How does a small helical protein grip a surface that mixes greasy side chains with exposed backbone and charged groups? It must cover the nonpolar parts while replacing the hydrogen bonds that polar groups lose along with their water. This is the problem that the chemotaxis protein CheW, from Bdellovibrionota, poses for a 65-residue minibinder.

Target sequence: MSEMNKKAKAGQYLTFQLKNEQYGVPIETVREINRVVEITPVPRTPEYVKGVMNLRGKIIPVVNLRVKFGMEAQEHTRDTCIIVLDTEIGQVGMIVDSVKEVVDLNDGQIEPSPVLGNEHTMSFVRGMGKVDNRVIILVDIVSAFSHEQLTGMSNITQEAA

Starting binder: PPLPELSEKEAEQFLKDFLPWAIRNGSDNLLMFLLLYMDSDDKNIRKVAARFFKILKKIRKEANQ

The predicted pose of the binder on its target:
């Protein structure tokens, strides 16, 4: 059982919607939640990178999670939000269909990640949270953005350590 | 939208031009920008971004010691 290093931990999660599914990120990574603001494209980024936004003088990259997860892009609605995460390598804004709530998950409510689709796309899923009649896909966003690099380059990062 | 492929030298210059701009406007996000560029559609941008990411992470680790 070597899944502990990649398994989602018990704790509080901010939940959000993409299409027909709820996703969750650890609340301690959430810096703030904003309405969609003007986003300035930057060249040569992946398709899922919408561009940058100015957040109180700081330039934050903004990604479209629908596109990253292989979903069709959606026109923004009044419910569309940008979740700004504060990660160990910097800040990133995520465009999501809507923000839902904060849920508290214990270990008994978190199941291991099933393989859904190809393994490279799903490596960022850390587990499935069960609350009442809902299933929440628990994700590590930094892992989602570096998926292709992690599958082929893990020894490079370990050598730098 | 197909932008022309860059040579490795051109990709390096592109990222070197981008990095000072990113530093002036939010230097603590530089690693995040490099991580996203490691998934660029341009193979040489991915390669150079990965190299810059490794270098910058090493520099920051040493500065914290």
């Amino acid at each position: 059982m070597s899944e502990m290093n990649k398994k989602a931990k018990a704790g509080q999660y901010l939940t959000f919607q993409l299409k027909n599914e709820q996703y969750g990120v650890p609340i301690e990574t959430v810096r703030e939640i904003n309405r969609v603001v003007e986003i300035t494209p930057v060249p040569r980024t992946p398709e899922y990178v919408k561009g940058v936004m100015n957040l109180r003088g700081k330039i934050i990259p903004v990604v479209n999670l629908r596109v990253k997860f292989g979903m069709e892009a959606q026109e923004h609605t009044r419910d569309t939000c940008i979740i700004v995460l504060d990660t160990e390598i910097g800040q990133v804004g995520m465009i999501v269909d809507s923000v839902k709530e904060v849920v508290d998950l214990n270990d008994g409510q978190i199941e291991p990640s099933p393989v859904l689709g190809n393994e490279h796309t799903m490596s960022f899923v850390r587990g499935m949270g069960k609350v009442d009649n809902r299933v929440i896909i628990l994700v590590d966003i930094v892992s989602a953005f570096s998926h292709e690099q992690l599958t082929g380059m893990s020894n490079i990062t370990q050598e730098a350590a | 939208p197909p932008l022309p492929e860059l040579s490795e030298k051109e990709a390096e210059q592109f990222l070197k031009d981008f990095l000072p701009w990113a530093i002036r406007n939010g230097s603590d996000n530089l690693l995040m920008f490099l991580l996203l560029y490691m998934d660029s559609d341009d193979k040489n941008i991915r390669k150079v971004a990965a190299r810059f990411f490794k270098i910058l992470k090493k520099i920051r680790k040493e500065a914290n010691q």

All structures and outcomes here come from computation, not experiment. Each round makes substitutions in the parent sequence, meaning the best binder so far, and is judged against it.

## Round 1

What does A50M+K54I do in the binder's third helix?

Prediction: Affinity is essentially unchanged, and the parent sequence stays. Neither original residue touches the target consistently. The longer methionine reaches target Q149 without evident benefit, while I54 finds no lasting partner.

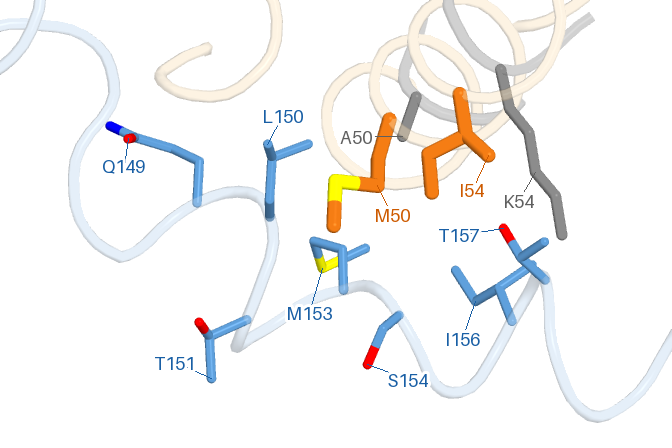
A50M+K54I near target Q149, L150 and M153, with old side chains gray, new ones orange and target residues blue. In every panel, a dashed line is a polar contact in that particular model; only those that persist from model to model count as bonds in the text.

## Round 2

How does L6A+F53Y, in the opening loop and third helix, compare?

Prediction: It comes out level and is not kept. Binder L6 rests against target R44, which the smaller alanine only grazes. Y53 brushes target I89, where F53 had no regular contact.

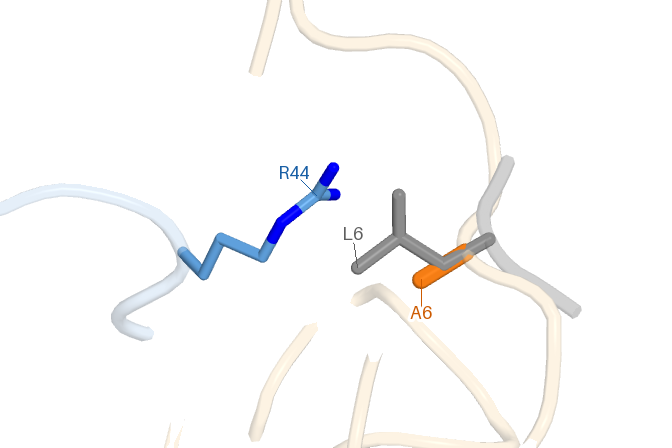
L6A beside target R44.

## Round 3

What happens when L6Y+L36W enlarges side chains in the opening loop and second helix?

Prediction: The pair comes out far behind and is dropped. Y6 still meets target R44. Binder L36 sits among target V49, P61, V63 and F145; tryptophan trades F145 for V62 and V92. Neighboring binder residues M32 and L35 lose contacts, suggesting that the bulky ring shifts the helix.

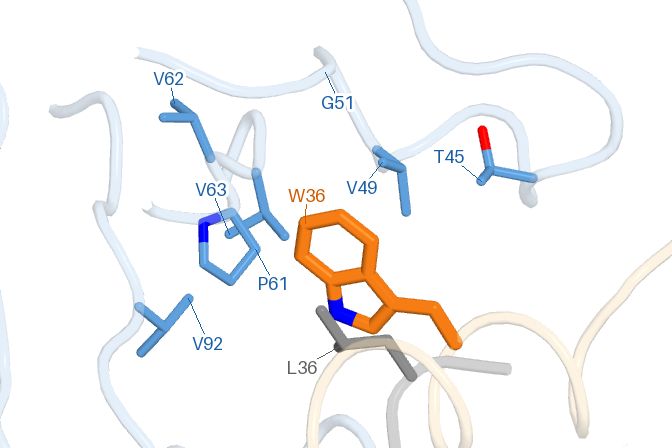
L36W among target V49, P61, V62, V63 and V92.

## Round 4

How does F33W+L36F fare in the second helix?

Prediction: It comes out ahead and becomes the parent sequence. W33 keeps target V52 and P61 and exchanges I59 for V42. F36 retains all of leucine's partners and adds target Y48. Larger rings plausibly cover this nonpolar patch more fully, though neither substitution can be credited alone.

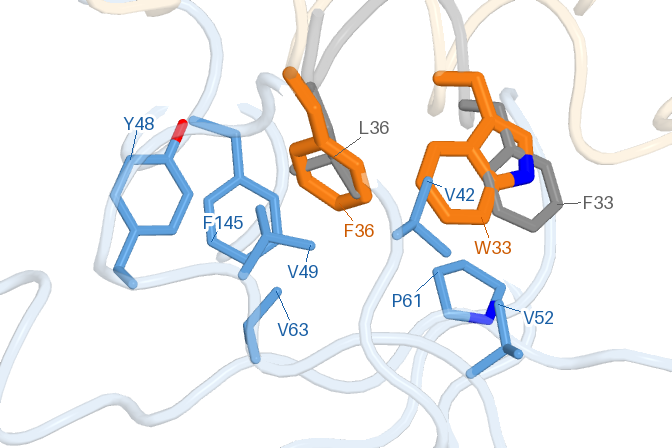
F33W+L36F with target V42, Y48, V52, P61 and F145.

## Round 5

What follows from the added negative charges of F14E+S40E?

Prediction: Modelled affinity decreases sharply, and the pair is discarded. In the parent sequence, first-helix F14 lies against target P43 and R44, and loop residue S40 hydrogen-bonds to that arginine's backbone. The variant cannot be placed reliably, so lost packing and the cost of burying charge are only possible explanations.

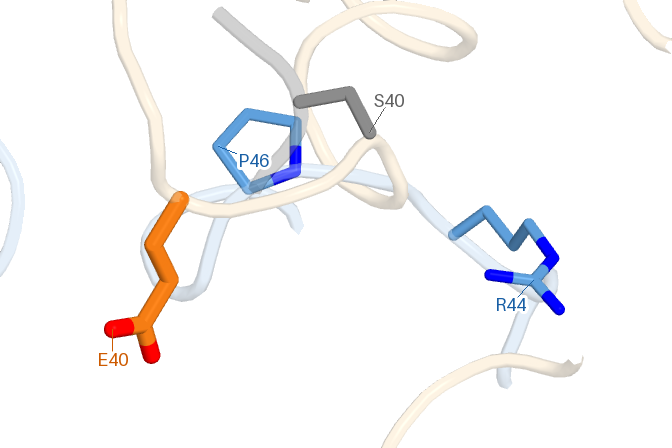
S40E near target R44 and P46, overlaid on the parent sequence's pose.

## Round 6

What does N25Q+N29S do in the first helix and the following loop?

Prediction: The pair is expected to improve binding and is carried forward. Q25 stays against target I59 and restores a backbone-to-backbone hydrogen bond with it, seen in the starting binder. S29, like the asparagine, touches target P61 and bonds to Q91's backbone, but leaves G90. Binder D28 and R60 gain hydrogen bonds to the backbones of target Q91 and E88, respectively, so the benefit may lie in how the whole region settles.

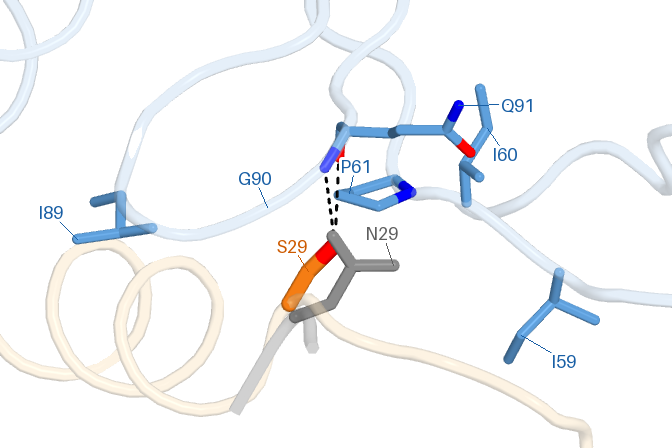
N29S near target P61, G90 and Q91.

## Round 7

What if W33F+F36L restores the starting residues at these positions?

Prediction: Computed affinity holds about steady, so W33 and F36 stay. F33 gives up target V42 for I59 and I60, and L36 keeps the same partners as phenylalanine. The advantage in round 4 may depend on surrounding residues, which have since changed.

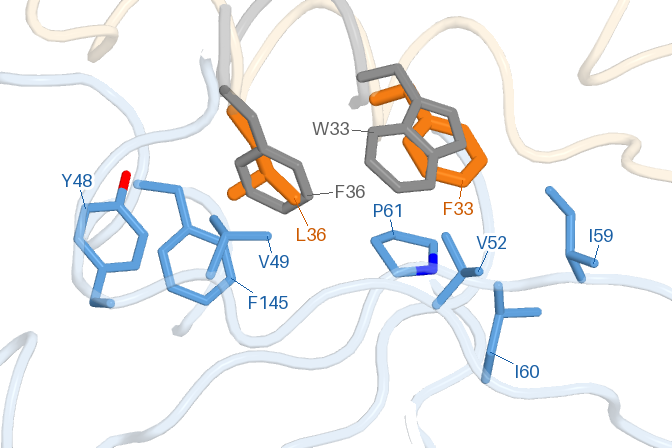
W33F+F36L among target Y48, V52, I59, P61 and F145.

## Round 8

How do the smaller side chains of W33L+S40A fare?

Prediction: They come out behind and are not adopted. Leucine keeps target P61 but loses V42 and V52. Alanine lacks the hydroxyl that bonds to target R44's backbone, and binder Q25 also loses its backbone bond. Any of these losses could contribute.

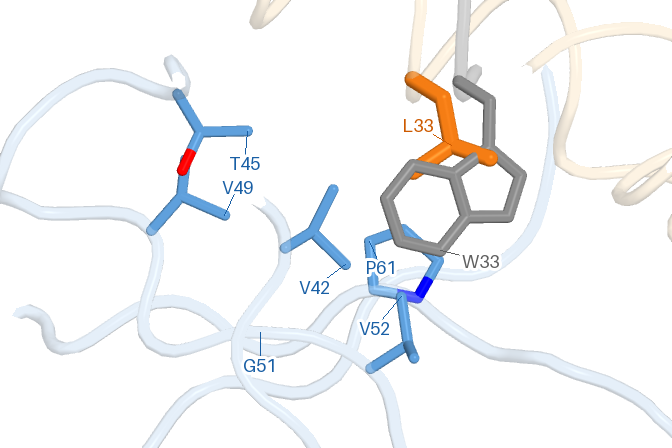
W33L with target V42, V52 and P61.

## Round 9

What is the effect of L6H+Y37R?

Prediction: The pair is expected to impair binding severely and is dropped. In the parent sequence, L6 touches target R44, while second-helix Y37 lies against target R44 and T45 and hydrogen-bonds to P43's backbone. A new arginine might repel target R44, but the variant yields no dependable structure in which to check this.

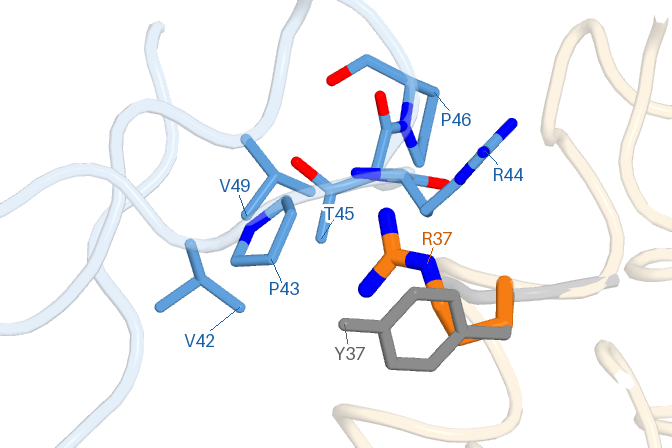
Y37R near target P43, R44 and T45, overlaid on the parent sequence's pose.

## Round 10

Where does D28H+W33Y leave the binder?

Prediction: It falls far behind, and the parent sequence stands. H28 loses aspartate's hydrogen bond to target Q91's backbone and only skims K58 and G90. Y33 keeps target V52 and P61 but loses V42. Round 7 tolerates similar losses, so the cause may instead be histidine itself or a tyrosine hydroxyl in nonpolar surroundings.

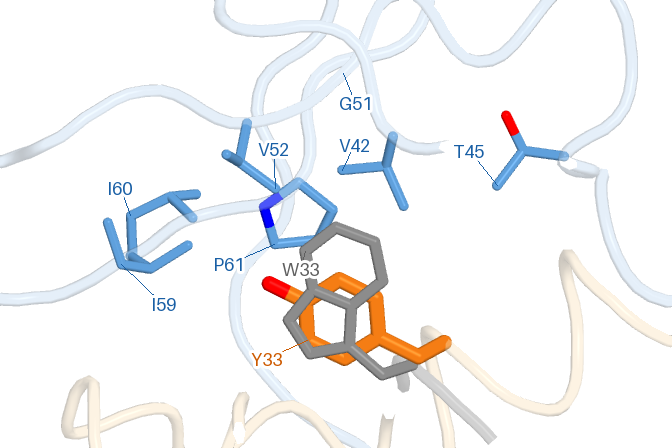
W33Y with target V42, V52 and P61.

## Round 11

What happens when S29A+S40V makes two loop serines nonpolar?

Prediction: Computed affinity decreases steeply, and both serines stay. They normally hydrogen-bond to the backbones of target Q91 and R44. Removing their hydroxyls may loosen both ends of the second helix, though no trustworthy bound structure emerges for the variant.

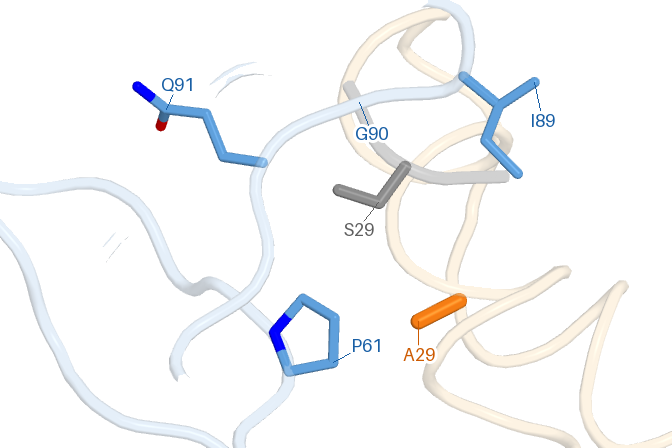
S29A near target P61 and Q91, overlaid on the parent sequence's pose.

## Round 12

How does F36W+D39V perform in the second helix?

Prediction: It comes out behind and is set aside. W36 adds target P46 and V92 to the existing contacts. V39 keeps target P46 and reaches Q149, but forfeits aspartate's hydrogen bond to target Y48 and salt bridge with K68. Those polar losses may outweigh the added packing, or tryptophan may fit poorly.

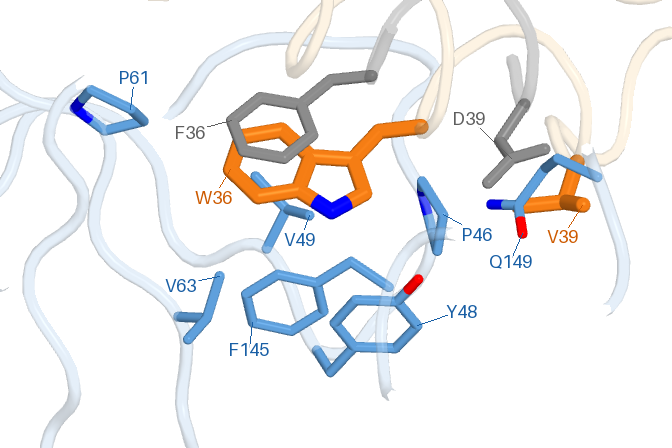
F36W+D39V among target P46, Y48, P61, F145 and Q149.

## Round 13

What comes of Q25S+F36N?

Prediction: Modelled affinity decreases greatly, and the pair is rejected. In the parent sequence, Q25 lies along target I59 and F36 occupies the hydrophobic patch around target V49, V63 and F145. Small, polar asparagine probably suits that patch poorly, but the variant's placement is too uncertain to assign contacts.

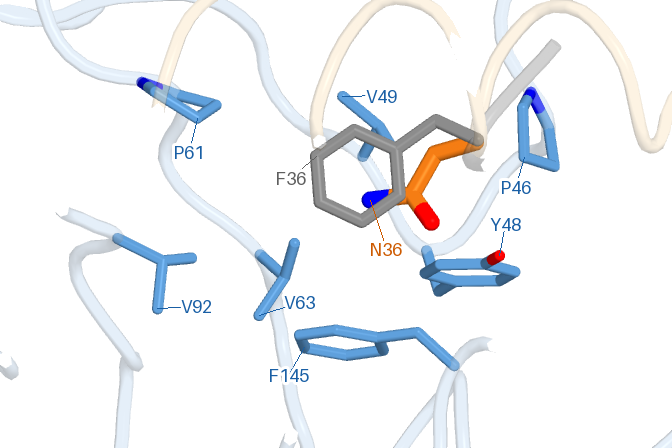
F36N near target V49, V63 and F145, overlaid on the parent sequence's pose.

## Round 14

What does the aromatic exchange W33F+F53Y do?

Prediction: It roughly ties with the parent sequence, which is retained. F33 loses target V42 but holds V52 and P61, while the previously unengaged position 53 lightly meets target I89. As in round 7, phenylalanine appears adequate at binder position 33.

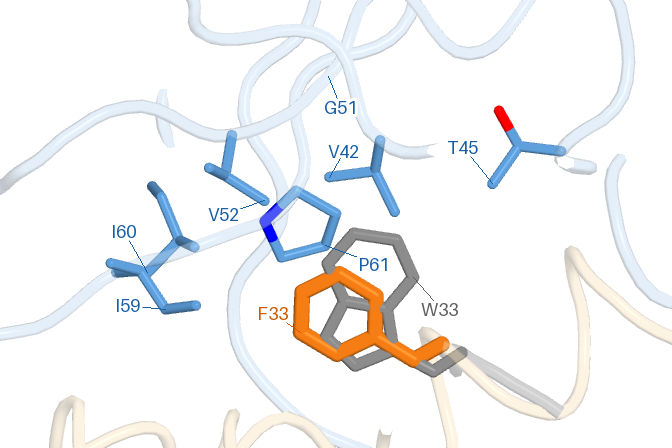
W33F with target V42, V52 and P61.

## Round 15

How does trimming the first two helices with F18L+L35V turn out?

Prediction: The pair is expected to impair binding and is not kept. L18 scarcely reaches target V42, against which phenylalanine sits. V35 settles on target F145, which leucine only grazed, but binder W21, D28 and R60 lose contacts. The cost may therefore extend beyond the substituted sites.

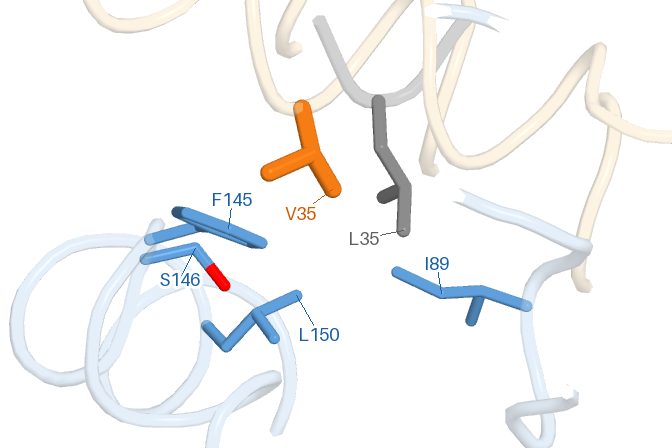
L35V near target I89, F145 and S146.

## Round 16

What does M32F+A50V do in the second and third helices?

Prediction: Computed affinity increases, making this the parent sequence. F32 keeps target I89 and V92, leaves F145, and adds T87, G90 and Q91. V50 reaches target L150, whereas alanine had no stable partner. A flat ring along the target loop and extra nonpolar contact could both help.

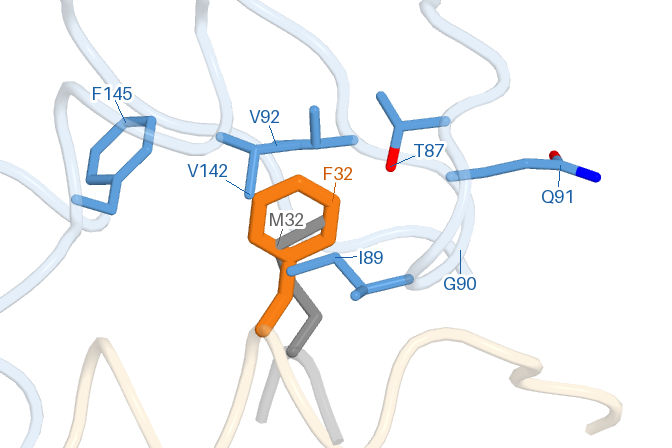
M32F with target T87, I89, G90, Q91 and V92.

## Round 17

How does F18I+D41P, in the first helix and the loop after the second, compare?

Prediction: It comes out behind and is discarded. I18 still meets target V42, and P41 skims target R44, T45 and P46, where aspartate made no lasting contact. Binder W21 and S27 both lose target I59. Altered packing or a stiffer loop could be responsible; the contacts do not settle which.

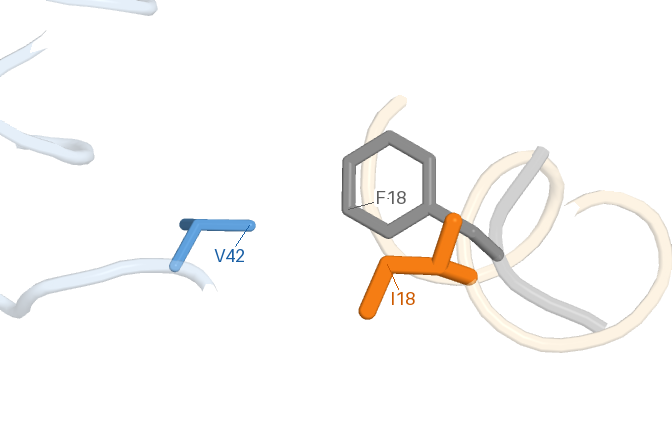
F18I beside target V42.

## What does this target want from a binder?

The best design carries N25Q+N29S+M32F+F33W+L36F+A50V. It comes out far ahead of the start in the prediction, with a confidently modelled interface.

Final binder: PPLPELSEKEAEQFLKDFLPWAIRQGSDSLLFWLLFYMDSDDKNIRKVAVRFFKILKKIRKEANQ

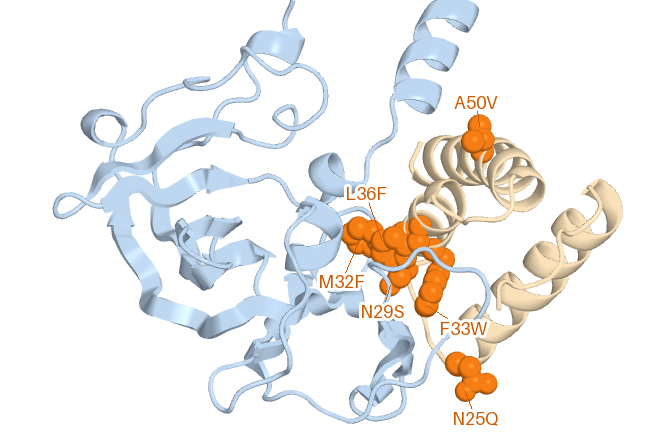
The final complex, with the target pale blue, the binder pale orange and side chains that differ from the start as orange spheres.

The predictions favor an aromatic face on the binder's second helix: F32 along target T87 to V92, tryptophan or phenylalanine at 33 over target V52 and P61, and F36 against target Y48, V49, V63 and F145. Leucine can also serve at 36 alongside F33. Binder F14, F18 and V50 extend the nonpolar coverage to target P43, V42 and L150, respectively.

Around this core, they favor polar partners. Binder Q25, D28 and S29 bond to the target backbone at I59 and Q91, and binder Y37 and S40 do so at P43 and R44. Acidic binder residues D39 and D42 pair with target K68 and R44.

Because the substitutions come in pairs, the warnings are inferences. The predictions argue against tryptophan or asparagine at binder position 36, leucine or tyrosine at 33, smaller side chains at 18, new charges at 14, 37 or 40, and nonpolar replacements for S29, D39 or S40.